Shaping a minibinder for a DUF4188 domain-containing protein

The surface of the DUF4188 domain-containing protein covered here is a helical stretch, greasy at one end and charged at the other, together with neighboring strands and loops. A 71-residue minibinder lays two helices across it.

Target sequence: MIDPIPRRMTADVDDDFVVFRIGIRLNKLWKVHEWLPVFLAMPRMLRELDADPDSGLLGYRTSFGIRNHTLTQFWRSFEELHAYAHDADREHVPAWERFVQRVSEGGDVGIWHETYRVRAGDHESVYVNMPPFGLGAATGLVPATGARATASERLGRTGDGATADEDGTDA

Starting binder: MTFEELLEMFDDALEELEEIMDYFRERAEENRGGSPEIVRKYAMYIRQLEAMRLKFSFLKSVAEIEKRLNS

All structures and binding effects here are computed, and only experiments could confirm them. Each step makes one or more swaps in the reference, the best binder so far.

What happens with binder Tyr45→Arg? Predicted affinity is about the same. The tyrosine lies against target Leu46 and Tyr60, whereas arginine forms a salt bridge with target Asp50. The new charge pairing may just offset the lost packing. The starting binder remains the reference.

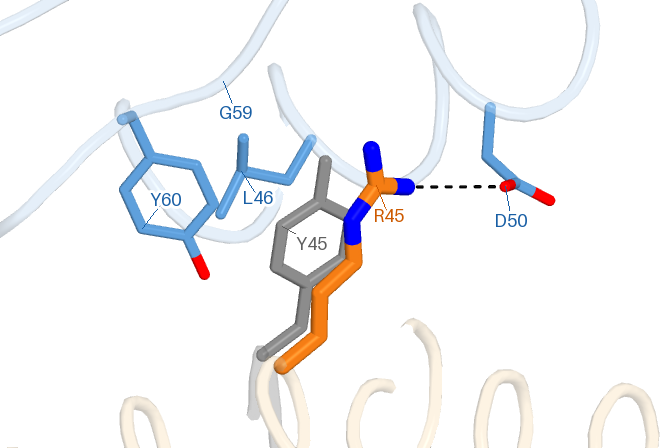
Binder Tyr45→Arg near target Leu46, Asp50 and Tyr60, with the old side chain gray, the new one orange and target residues blue. In every panel, a dashed line is a polar contact in that particular model; the text follows the consensus of the predictions, so the two can differ.

How do Phe24→Met and Ala43→Pro fare together? The calculation disfavors them, and neither is kept. Phe24 touches target Leu46 and Asp50, but methionine retains only Leu46. Position 43 loses target Ile2, and proline may also strain the second helix. Either swap could be responsible.

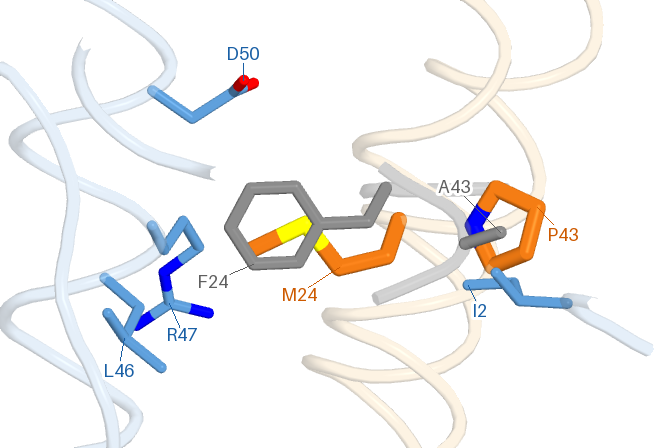
Phe24→Met and Ala43→Pro with target Ile2, Leu46, Arg47 and Asp50.

What about Ala51→Glu with Lys67→Ile? Predicted affinity increases. Position 51 trades contact with target Phe64 for a salt bridge to target Arg61, while position 67, previously without a steady partner, meets target Trp30. Both pairings make chemical sense, but their contributions cannot be separated. Both swaps enter the reference.

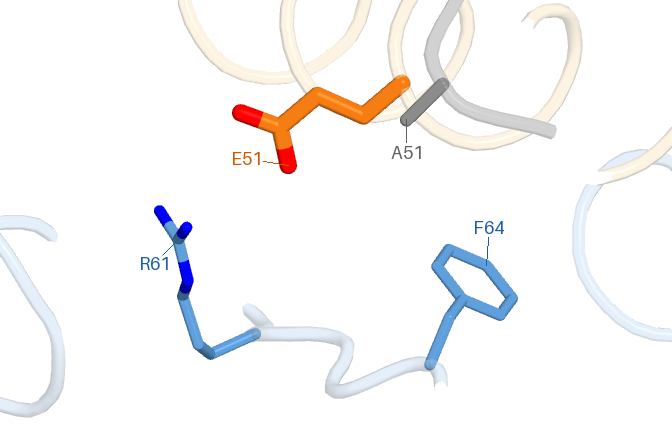
Ala51→Glu beside target Arg61 and Phe64.

Does Glu37→Phe make a difference? The calculation is essentially indifferent. Neither side chain at this second-helix position holds a steady contact with the target, so the ring apparently has nothing to bury itself against. Glu37 stays.

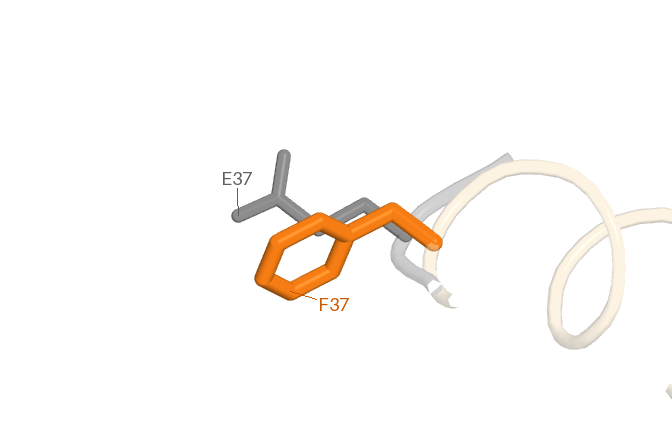
Glu37→Phe, with no target residue close enough to draw.

What follows from Leu49→Tyr plus Glu66→Phe? Predicted affinity decreases sharply, and the binder can no longer be placed reliably. In the reference, which stands, Leu49 rests on target Pro43, while Glu66 touches target Leu29 and Trp30 and pairs with target Arg67. Tyrosine might crowd the space at Pro43, though the pair does not isolate that effect.

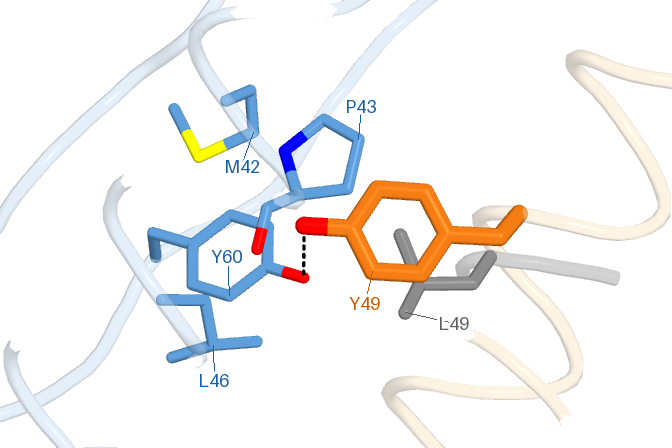
Leu49→Tyr among target Met42, Pro43, Leu46 and Tyr60.

On the first helix, what do Ile20→Ala and Tyr23→Phe do? They are expected to reduce affinity greatly and are dropped. Ile20 fits against target Pro43, Arg44 and Arg47, whereas alanine only grazes Pro43 and Arg47. Phenylalanine keeps Tyr23's contact with target Arg47 but lacks the hydroxyl that hydrogen-bonds to target Asp50. Either loss, or both, could explain the fall.

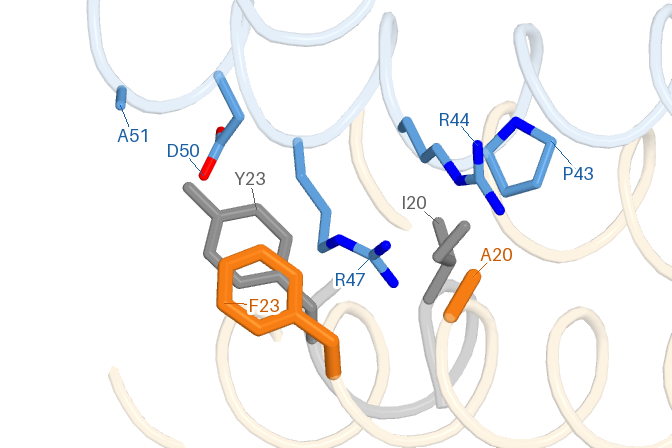
Ile20→Ala and Tyr23→Phe with target Pro43, Arg44, Arg47 and Asp50.

How does Gln48→Phe compare? It is disfavored by the calculation. The glutamine hydrogen-bonds to the backbone of target Tyr60 and Thr62 and lies along Tyr60 and Arg61. Phenylalanine keeps only the packing with Tyr60, and binder Glu51 loses its salt bridge. This strand appears to need a polar partner, and Gln48 is retained.

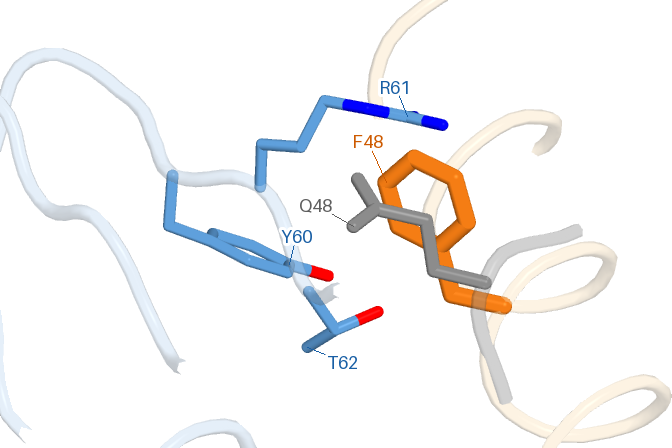
Gln48→Phe beside target Tyr60, Arg61 and Thr62.

What is the effect of Ala63→Arg? Predicted affinity hardly moves. Alanine brushes target Leu29, Trp30, Val32 and Trp35, and arginine merely skims Trp30. With such light contact either way, little seems to be at stake, and the reference is unchanged.

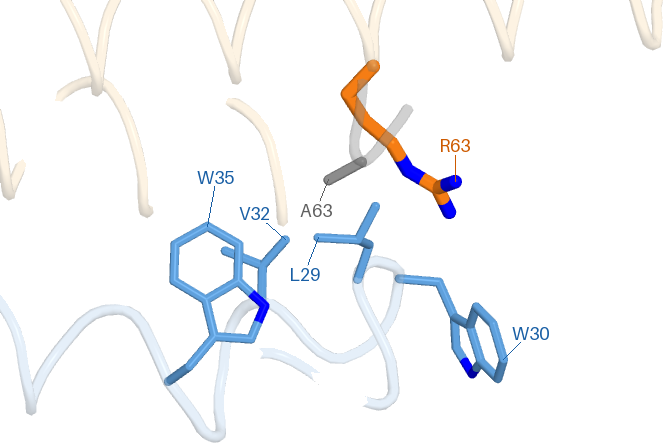
Ala63→Arg near target Leu29, Trp30, Val32 and Trp35.

And Glu66→Leu on its own? The calculation rates it about level, so Glu66 stays. Leucine gives up the contacts with target Leu29, Trp30 and Arg67, and the Glu51 salt bridge also disappears. The contacts do not explain why this costs so little. The tolerance does cast more suspicion on Leu49→Tyr in the earlier pair, although leucine is not phenylalanine.

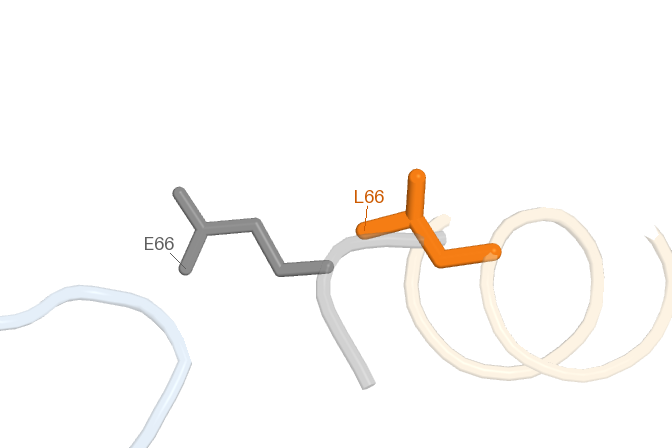
Glu66→Leu with the old binder laid onto the new pose and no target residue near enough to show.

What does Lys55→Trp bring? It is expected to enhance affinity. In the reference, lysine touches only target Phe64, while tryptophan reaches target Trp35, Phe39, Phe64 and His69. Its broad ring system probably suits this aromatic cluster better than a flexible, charged chain. Trp55 joins the reference.

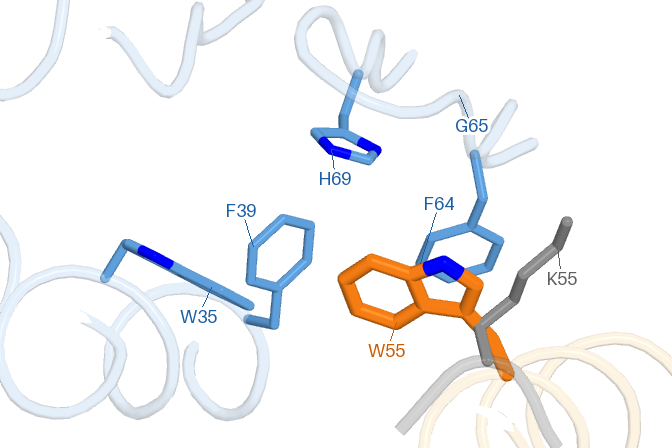
Lys55→Trp among target Trp35, Phe39, Phe64 and His69.

How does the calculation treat Trp55→Tyr? Predicted affinity decreases. Tyrosine still contacts target Trp35, Phe39 and His69, and adds hydrogen bonds to His69 and the backbone of target Ile66, but it loses Phe64. Covering the cluster seems to count for more than those bonds. Tryptophan stays.

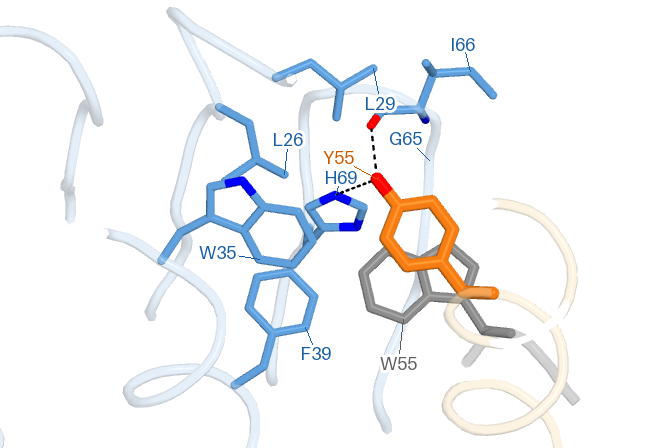
Trp55→Tyr with target Trp35, Phe39, Ile66 and His69.

What comes of Arg47→Trp in the binder? The calculation disfavors it, so the arginine is kept. Arginine touches target Ile2, and tryptophan extends that to target Arg61 and Pro131. The added contacts do not account for the result, though a large nonpolar ring may be poorly buried here.

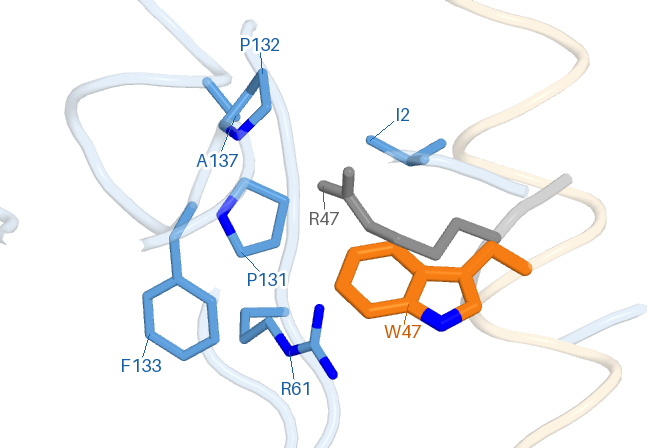
Binder Arg47→Trp near target Ile2, Arg61 and Pro131.

Where does Met52→Gln lead? It is favored by the calculation and carried forward. Methionine nestles against target Phe39, Pro43 and Phe64. Glutamine, of similar length, keeps Phe64 and hydrogen-bonds to the backbone of Phe39. It plausibly satisfies a polar backbone group within an otherwise greasy patch.

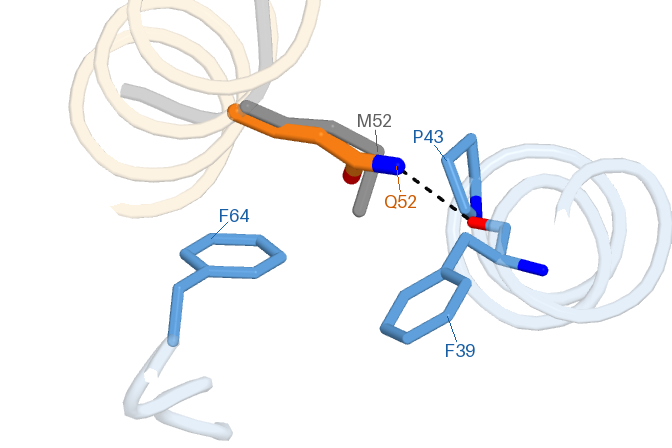
Met52→Gln beside target Phe39, Pro43 and Phe64.

What is the combined effect of Met44→Asp, Leu54→Arg and Ile67→Lys? Predicted affinity increases, and all three enter the reference. Met44 touches target Gly59, Ala137 and Ala138, whereas aspartate has only glancing contact with target Tyr60 and Ala137. Positions 54 and 67 have no steady target partner before or after, Ile67 having already lost Trp30. Binder Gln48 regains a hydrogen bond to the Tyr60 backbone that lapsed in the previous step. Replacing exposed greasy side chains with charged ones may help, but no single swap can be credited.

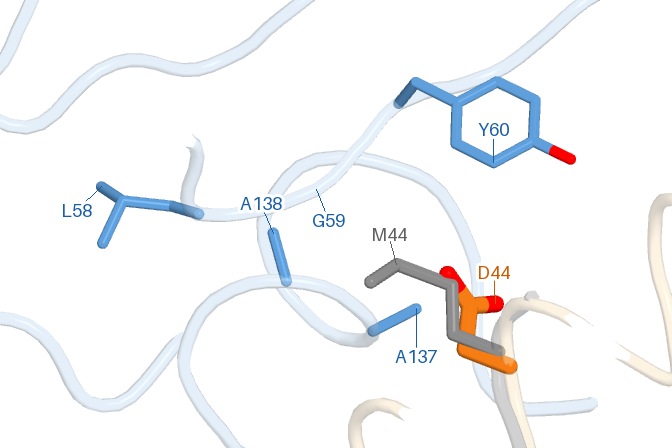
Met44→Asp near target Gly59, Tyr60, Ala137 and Ala138.

How are Ile20→Trp and Gln52→Ile received? They are strongly disfavored by the calculation, which finds no dependable binding arrangement. Tryptophan may be too bulky for Ile20's place against target Pro43, Arg44 and Arg47, and isoleucine cannot make Gln52's hydrogen bond to the target Phe39 backbone. Their shares of the loss are unknown, and both are discarded.

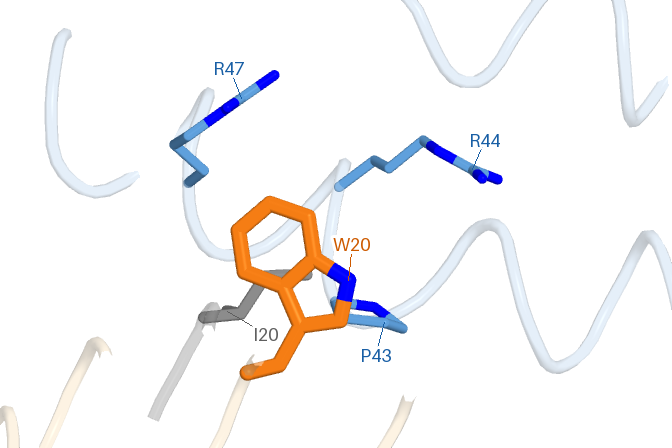
Ile20→Trp against target Pro43, Arg44 and Arg47.

What does Phe56→Asn do? It is expected to reduce affinity. The phenyl ring sits against target Leu36, Phe39 and Leu40, while asparagine holds no steady contact. A small polar side chain probably leaves this hydrophobic patch uncovered. Phe56 remains.

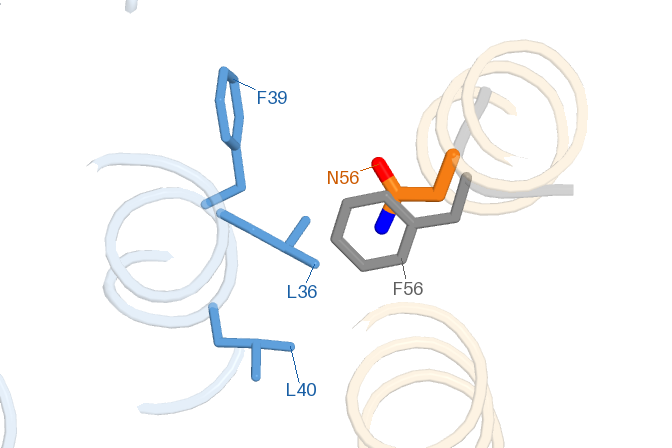
Phe56→Asn with target Leu36, Phe39 and Leu40.

The best design overall is the reference reached with the triple swap. It carries Met44→Asp, Ala51→Glu, Met52→Gln, Leu54→Arg and Lys55→Trp, with position 67 back at lysine. Its interface is modelled with confidence, and the calculation strongly favors it over the start.

Final binder: MTFEELLEMFDDALEELEEIMDYFRERAEENRGGSPEIVRKYADYIRQLEEQRRWFSFLKSVAEIEKRLNS

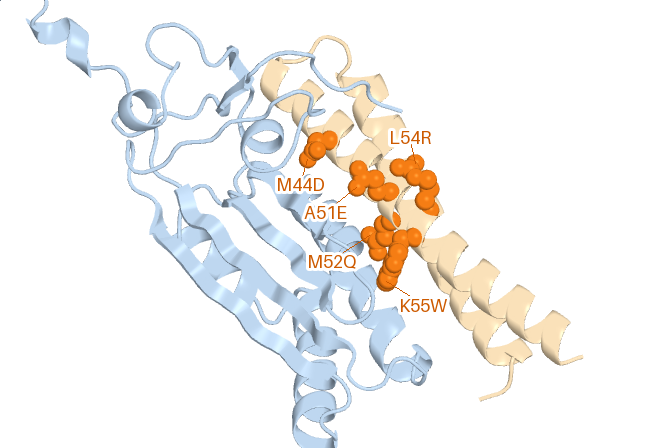
The final complex, with the target pale blue, the binder pale orange and side chains that differ from the start as orange spheres.

For this target, the predictions favor large aromatics at binder positions 55 and 56: tryptophan over target Phe39, Phe64 and His69, and phenylalanine over target Leu36, Phe39 and Leu40. They favor glutamine at 48 and 52, where the target offers backbone hydrogen bonds. On evidence from combined swaps only, they also support medium-sized aliphatic residues at 20 and 49 around target Pro43, Tyr23 and Phe24 beside target Asp50, glutamate at 51 facing target Arg61, and charged residues at 44, 54 and 67.

The calculation argues against phenylalanine at 48, tryptophan at binder position 47, tyrosine in place of Trp55 and asparagine at 56. More tentatively, it warns against greatly resizing Ile20, enlarging Leu49 or putting proline in the second helix. Single swaps at 37, 45, 63 and 66 bring no clear predicted gain.